Q: The target is a YwqK family antitoxin from Corallococcus: MQRVQFDDLMVGDDQLMFWGDRPFSGVAFELFPNGRLAIETGYAEGLMEGGSRTWSELGVVVEEVQHWGGVRHGPSRSWDEEGRLRVEAVYEYGILVAEQRWSESGEKEGGWRMGPDDKLFRMLELNRARFGGRAPPV

The starting minibinder has 63 residues: MKEVFEAMEEILDFAEKYFENEEGKFFIKEFKIRLKKKKKKKFKKKIIILEFLNFLRFNLKNF

Predicted structure:
Amino acid sequence: MQRVQFDDLMVGDDQLMFWGDRPFSGVAFELFPNGRLAIETGYAEGLMEGGSRTWSELGVVVEEVQHWGGVRHGPSRSWDEEGRLRVEAVYEYGILVAEQRWSESGEKEGGWRMGPDDKLFRMLELNRARFGGRAPPV
Amino acid sequence: MKEVFEAMEEILDFAEKYFENEEGKFFIKEFKIRLKKKKKKKFKKKIIILEFLNFLRFNLKNF
Repeated sequence: MQRVQFDDLMVGDDQLMFWGDRPFSGVAFELFPNGRLAIETGYAEGLMEGGSRTWSELGVVVEEVQHWGGVRHGPSRSWDEEGRLRVEAVYEYGILVAEQRWSESGEKEGGWRMGPDDKLFRMLELNRARFGGRAPPV
Repeated sequence: MKEVFEAMEEILDFAEKYFENEEGKFFIKEFKIRLKKKKKKKFKKKIIILEFLNFLRFNLKNF
């Protein structure tokens, strides 16, 4: 699996990322100025796919995201720099479907889930119908 | 092509002109909020813009 710096990739037609003259498959990464790893993002055929992980400048994982088709799709988590879970979410087709937040003390600070009255519900239904047979299960 | 990543707000404003329905406009608004929250991490802004552009590609047929 090829690893390349994100800045060495080129954006081509339809926002596909290219490595040389081919759509990129592999892992793209970026470093902080201090040389530590800042982000790693999986790619398949020019589109973000699979896991993506973000670190703080201190080397602590602060965010994990799943992609398919270049958009967020699947579970997502974020932490503070002390390693405390702060947000857990689920995306489908780039649309937030569910979210749970926690306080610094670990107390739940409310949760939210997509319902029929939410503005993006119709768009979510359309994408499920269009891509549900192709996208990974959430 | 890298200039696209650096012109983030202009790209979002342009997309608002082309996204005529209320669902699309609401989604663009939500992406703008996410972008503002990532003030310190320029590489995260690039990722957010790519996620947004790909979301637009998913939904272009609704125009």

Where does it sit?

A: On a surface of target strands, loops and helices, where hydrophobic residues such as Ile39, Met48 and Phe131 lie among charged ones. All structures and binding outcomes here are predicted from modeled complexes, not measured.

Q: The start is our first parent sequence. Binder Phe26, in helix 2, touches target Lys119 and Leu120; Phe55, in helix 3, touches target Met123. Your call on F26Q/F55Y: keep, cut, or indifferent?

A: Indifferent; predicted binding is flat, so the parent stays. Both replacements keep those contacts, suggesting some tolerance for polar groups.

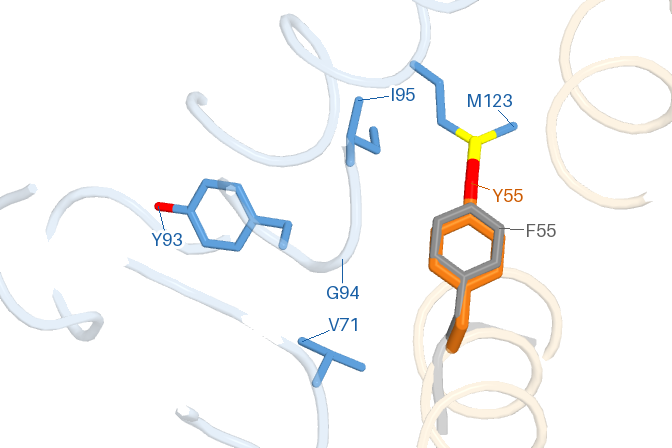
F55Y near target Gly94 and Met123, with the old side chain gray, the new one orange and target residues blue. The close-ups each come from a single predicted structure, whose polar contacts are dashed; the text follows the consensus of the predictions, so the two can differ.

Q: Binder Phe5 has no steady target partner. In helix 3, Lys46 pairs with target Asp7, and Ile47 rests on target Phe6, Ile39 and Met48. Is F5E/K46R/I47P beneficial, detrimental, or neutral?

A: Detrimental, as modeled. No reliable complex emerges. Proline may disrupt the helix, though its effect isn't isolated.

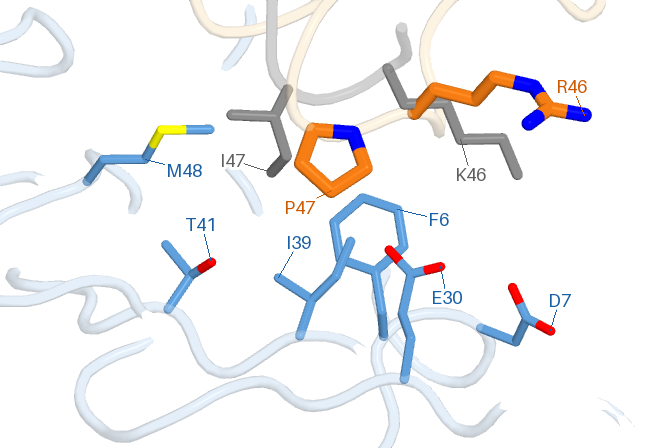
I47P/K46R near target Phe6, Asp7 and Ile39.

Q: Binder Lys44 pairs with target Glu63, while Glu51 hydrogen-bonds to target His67 and pairs with target Arg72. Is K44G/E51D harmful or helpful?

A: Harmful, the prediction suggests. Placement becomes uncertain. Glycine may loosen the helix, and the shorter aspartate may not reach its partners.

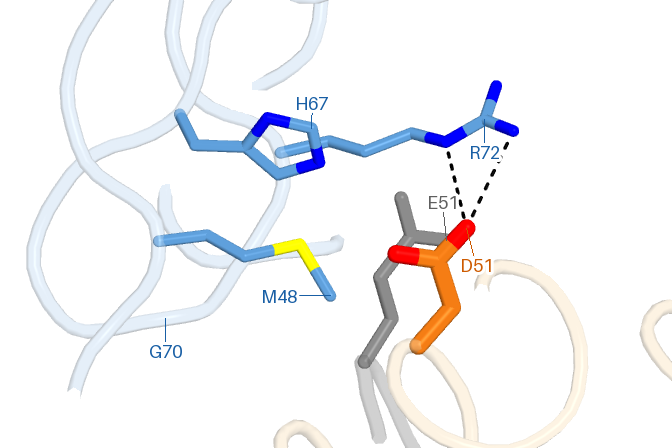
E51D near target His67 and Arg72.

Q: Binder Asn54, in helix 3, touches target Gly70. Is N54R an upgrade?

A: Yes, a predicted upgrade, and the new parent sequence. Arginine hydrogen-bonds to the target's Asp14 backbone and lies along its Leu47, Gly69, Gly70 and Val71. The longer reach probably helps.

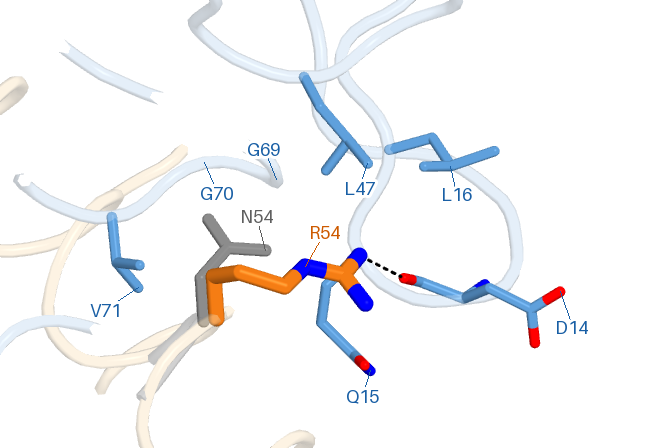
N54R near target Asp14, Leu47 and Gly70.

Q: Binder Phe27 touches target Leu120 and Met123, Glu51 holds target His67 and Arg72, and Phe58 meets target Trp68, Tyr93 and Phe131. Which binds more tightly, F27M/E51Y/F58L or the parent?

A: The parent, by a large predicted margin. The variant has no dependable placement. Losing the glutamate's salt bridge is one plausible cause.

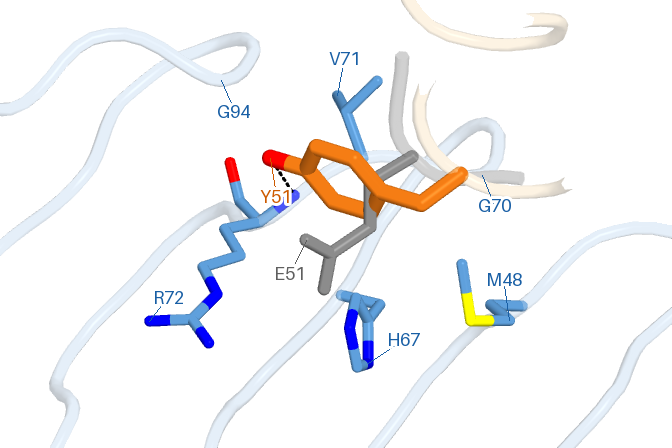
E51Y near target Met48, His67 and Arg72.

Q: Binder Glu3, in the opening loop, touches target Met10, and Ile47 sits on its hydrophobic patch. Keep, cut, or indifferent on E3T/I47R?

A: Cut; predicted binding worsens. The complex is too uncertain to read, but added positive charge may suit this parent poorly.

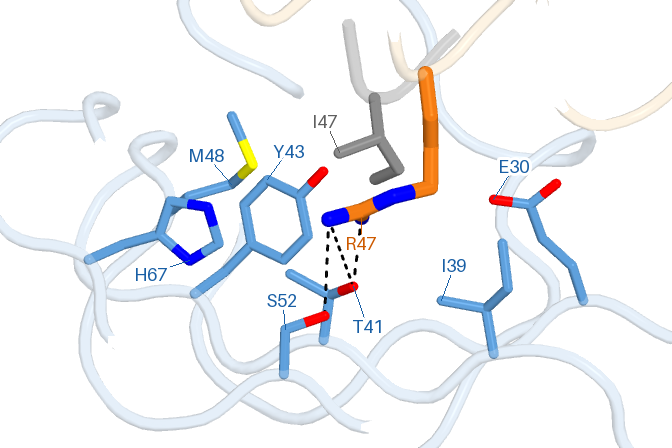
I47R near target Glu30, Ile39 and Met48.

Q: Binder Glu3, Phe27 and Phe58 still have those contacts. Choose a label for E3T/F27M/F58L: beneficial, detrimental, or neutral.

A: Strongly beneficial in the prediction, and all three carry forward. Thr3 only grazes target Met10 and Val11, Met27 keeps target Leu120, and Leu58 touches target Val71 and Phe131. Binder Glu23 also reaches target Leu120, but these contacts hardly explain the gain. Sharing F27M/F58L with the earlier loser, this design casts suspicion on E51Y.

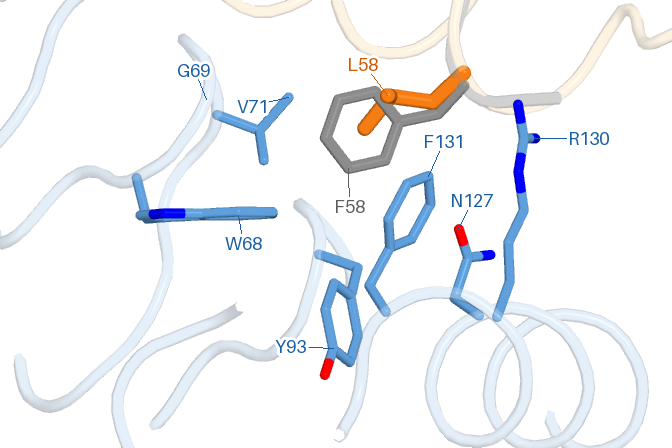
F58L near target Val71, Tyr93 and Phe131.

Q: Binder Thr3 makes that glancing contact, Arg54 lies along target Leu47, Gly70 and Val71, and Phe55 covers target Gly94, Ile95 and Met123. Is T3V/R54L/F55I harmful or helpful?

A: Very harmful, by prediction. No clear binding arrangement appears. Shorter side chains in helix 3 may fall short of the target's loops.

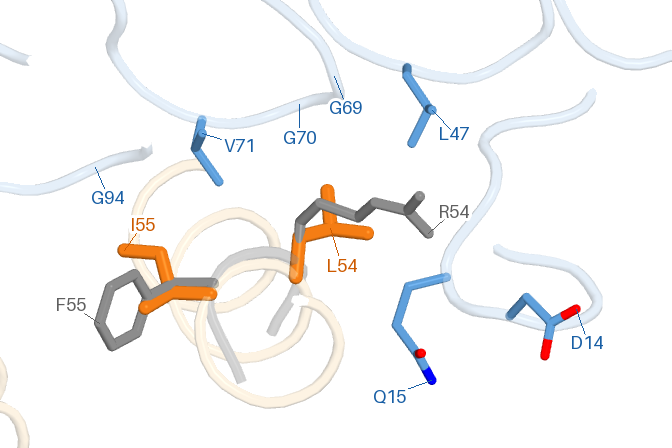
R54L/F55I near target Leu47, Gly70 and Gly94.

Q: Binder Ile47 still touches target Phe6, Ile39 and Met48, and Arg54 the loop around target Gly70. Is I47R/R54N an upgrade?

A: Yes, a computed upgrade, and the new parent sequence. Arg47 keeps target Ile39 and forms a salt bridge with target Glu63, despite nearby target Arg72. Asn54 touches only target Gly70. Since I47R lost earlier alongside Arg54, the bridge may pay off only without that second arginine.

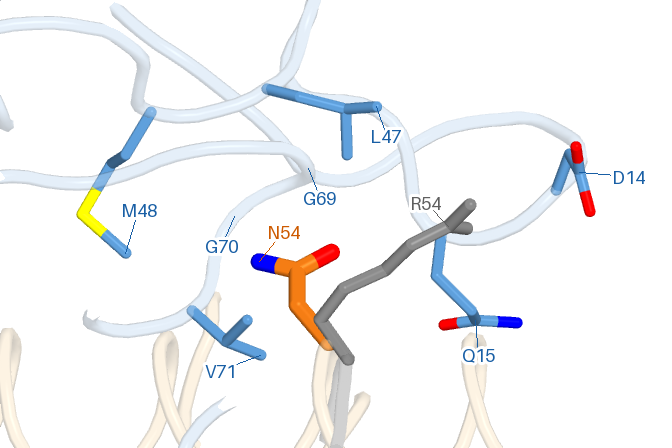
R54N near target Leu47, Gly70 and Val71.

Q: Binder Phe43, in helix 3, nestles among target Glu30, Phe32, Ala38, Ile39 and Thr54. Binder Lys45 has no steady partner, and Asn54 touches target Gly70. Which binds more tightly, F43H/K45M/N54R or the parent?

A: The parent is expected to. His43 loses target Thr54, Met45 stays unengaged, and Arg54 bonds to the target's Asp14 backbone while binder Arg57 loses its bond there. Poorer packing or that exchange could be responsible.

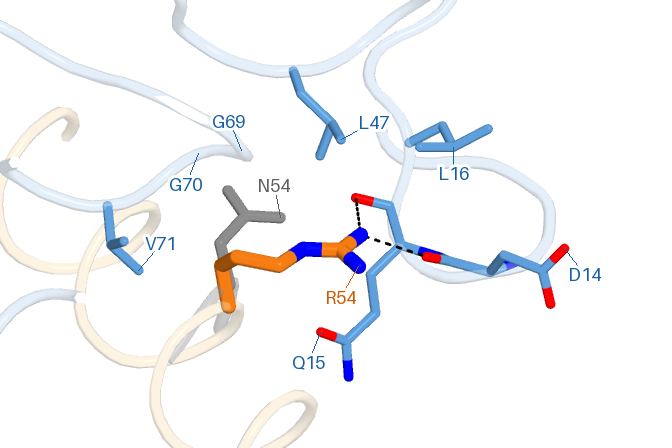
N54R near target Asp14, Gln15 and Gly70.

Q: Binder Lys42 makes no lasting contact, Lys46 touches target Phe6 and pairs with target Asp7 and Glu30, and Asn54 is as before. Keep, cut, or indifferent on K42R/K46R/N54R?

A: Cut; modeled binding worsens. Arg42 gains nothing, and Arg46 keeps lysine's partners. Arg54 again takes over binder Arg57's backbone bond, a possible cause.

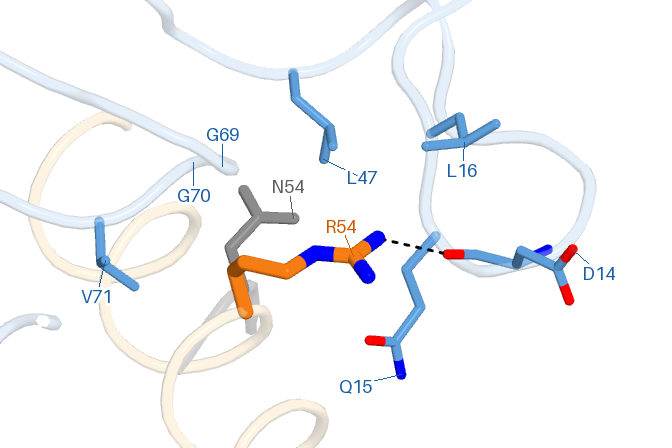
N54R near target Asp14, Leu47 and Val71.

Q: With binder Phe43, Lys46 and Asn54 placed as described, is F43H/K46R/N54R beneficial, detrimental, or neutral?

A: Detrimental, in the prediction. His43 again loses target Thr54, Arg46 keeps its bridges, and Arg54 reaches target Asp14. Binder Leu50 leaves target Tyr43 and Met48, which may weaken the hydrophobic center.

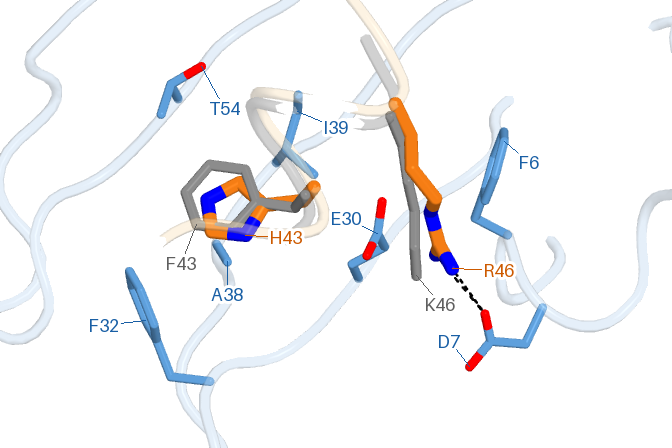
F43H/K46R near target Asp7, Glu30 and Phe32.

Q: Binder Asn54 touches target Gly70, while Leu60, in the closing loop, has no steady partner. Is N54R/L60Y harmful or helpful?

A: Very harmful, as modeled. Tyr60 finds no partner. Arg54 bonds to the backbones of target Asp14 and Gly69, but binder Arg47 loses its bridge to target Glu63, hinting at interference between the arginines.

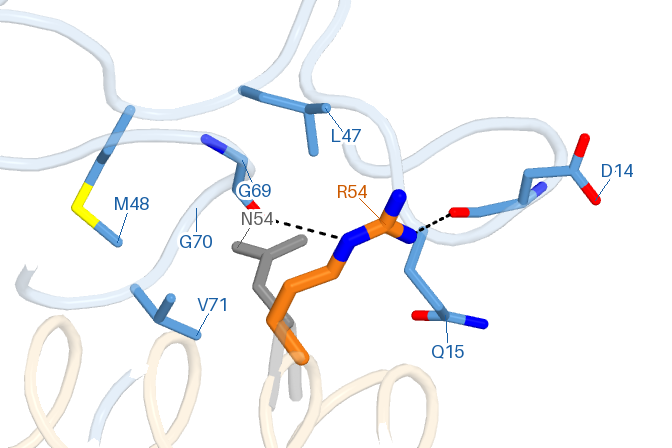
N54R near target Asp14, Gly69 and Gly70.

Q: Binder Met1 touches target Met10, Gly12 and Phe18, and Leu58 touches target Tyr93 and Phe131. Is M1W/L58Y an upgrade?

A: No, a predicted downgrade. Trp1 keeps the same partners, while Tyr58 trades target Tyr93 for a backbone hydrogen bond to target Gly69. Leucine may fit that aromatic patch better, though either substitution could be responsible.

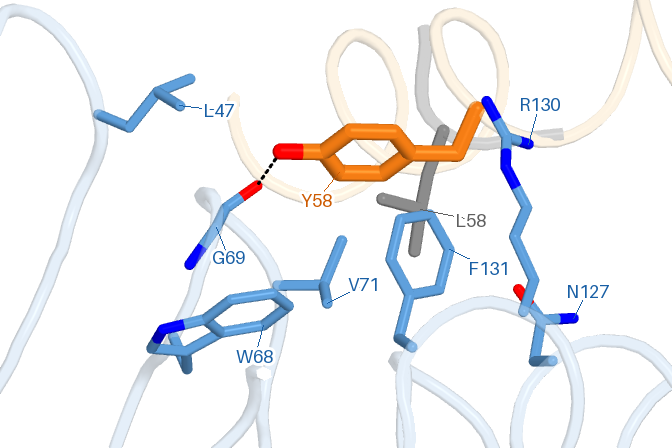
L58Y near target Gly69, Arg130 and Phe131.

Q: Take N54R alone, changing the binder's contact with target Gly70. Does the variant or the parent bind more tightly?

A: The parent, by a wide computed margin. Arg54 makes the contacts it made when it helped, but binder Leu50 loses target Tyr43 and Met48. Its value evidently depends on context, perhaps because Arg47 and Arg54 favor different seatings of the binder's helix.

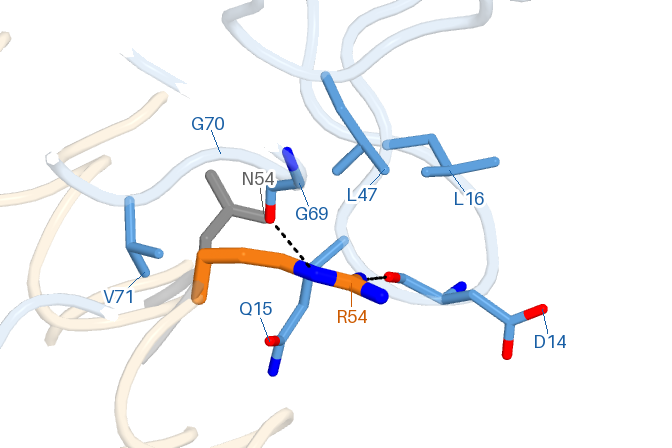
N54R near target Asp14, Leu47 and Gly69.

Q: Binder Ile11, in helix 1, touches target Gln15, Phe43 occupies its pocket, and Lys46 holds its salt bridges. Keep, cut, or indifferent on I11T/F43Y/K46R?

A: Cut; expected binding worsens. Thr11 hydrogen-bonds to target Gln15, Arg46 keeps the bridges, and Tyr43 loses target Thr54. The pocket may accommodate a hydroxyl poorly.

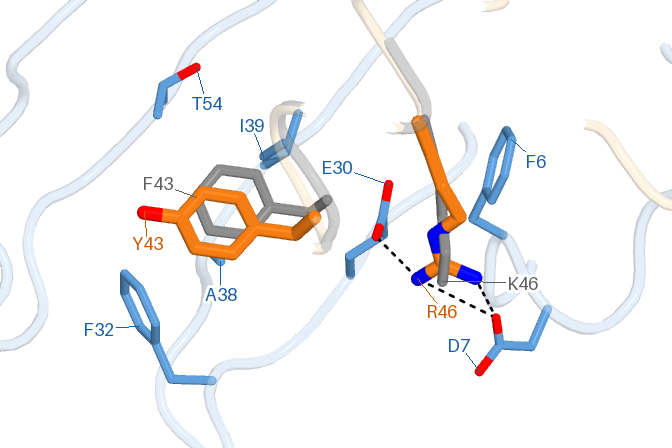
F43Y/K46R near target Glu30, Phe32 and Thr54.

Q: And I11T alone, at that contact with target Gln15: beneficial, detrimental, or neutral?

A: Neutral, by prediction, so the parent stays. A hydrogen bond replaces packing, apparently an even trade. That points to F43Y, K46R or both in the previous loss.

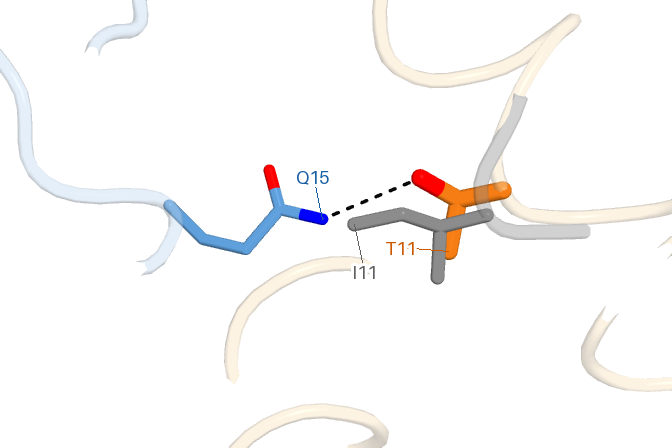
I11T beside target Gln15.

Q: Binder Phe43 lies in the pocket around target Phe32 and Ile39. Is F43D harmful or helpful?

A: Very harmful, the model suggests. Asp43 retains only target Ile39, which binder Arg47 no longer touches. A short acid probably leaves the pocket unfilled and repels target Glu30.

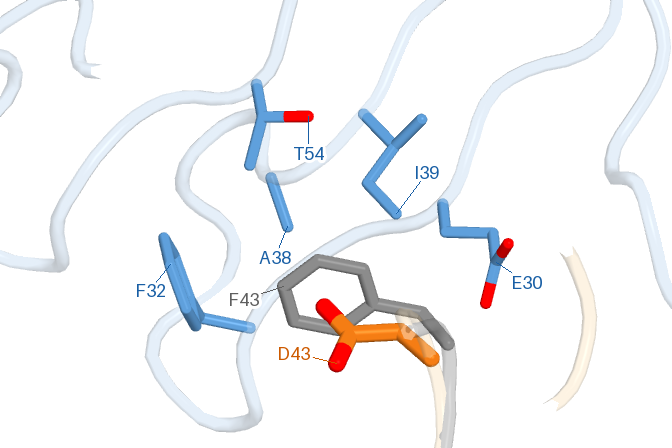
F43D near target Glu30, Phe32 and Ile39.

Q: Binder Ala7, in helix 1, touches target Val11, and Arg47 meets target Ile39 and Glu63. Is A7Y/R47L an upgrade?

A: No, a modeled downgrade. Tyr7 adds a hydrogen bond to target Gln15, and Leu47 touches target Ile39 and Met48. These gains may not repay the lost salt bridge and reduced packing on target Phe6.

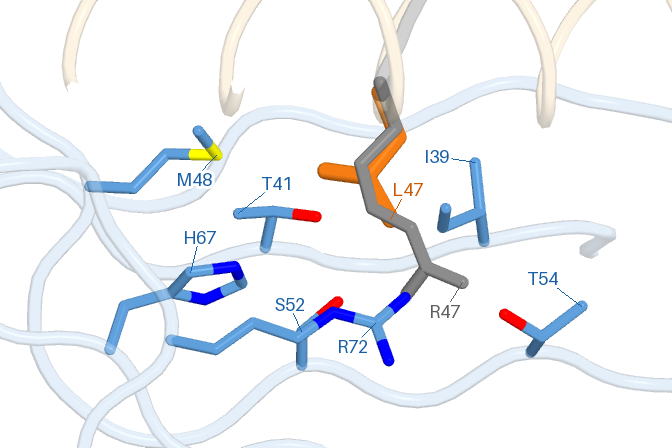
R47L near target Ile39, Met48 and Arg72.

Q: Which design comes out best?

A: The one carrying E3T/F27M/I47R/F58L, predicted to bind far better than the start, with a confidently modeled interface: MKTVFEAMEEILDFAEKYFENEEGKFMIKEFKIRLKKKKKKKFKKKRIILEFLNFLRLNLKNF

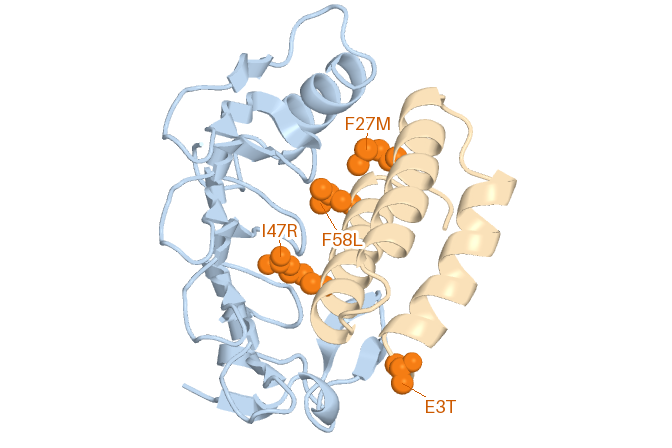
The final complex, with the target pale blue, the binder pale orange and side chains that differ from the start as orange spheres.

Q: What does this target want from a binder?

A: The predictions favor an interface carried by binder helix 3. Its hydrophobic side chains are Phe43 in the pocket by target Phe32, Leu50 on target Met48, Phe55 on target Met123, and Leu58 on target Phe131. Around them, binder Lys46, Arg47 and Arg57 meet target acids, while binder Glu51 meets target His67 and Arg72. Leu50 and Arg57 are supported by contacts alone, and Thr3, Met27 and Leu58 are favored only as a group. Binder positions 11 and 26 appear to accept polar residues.

The predictions favor asparagine at binder position 54 when 47 is arginine, and disfavor arginine at both, or aspartate at 43. Less directly, they argue against proline or glycine in helix 3 and against replacing Glu51.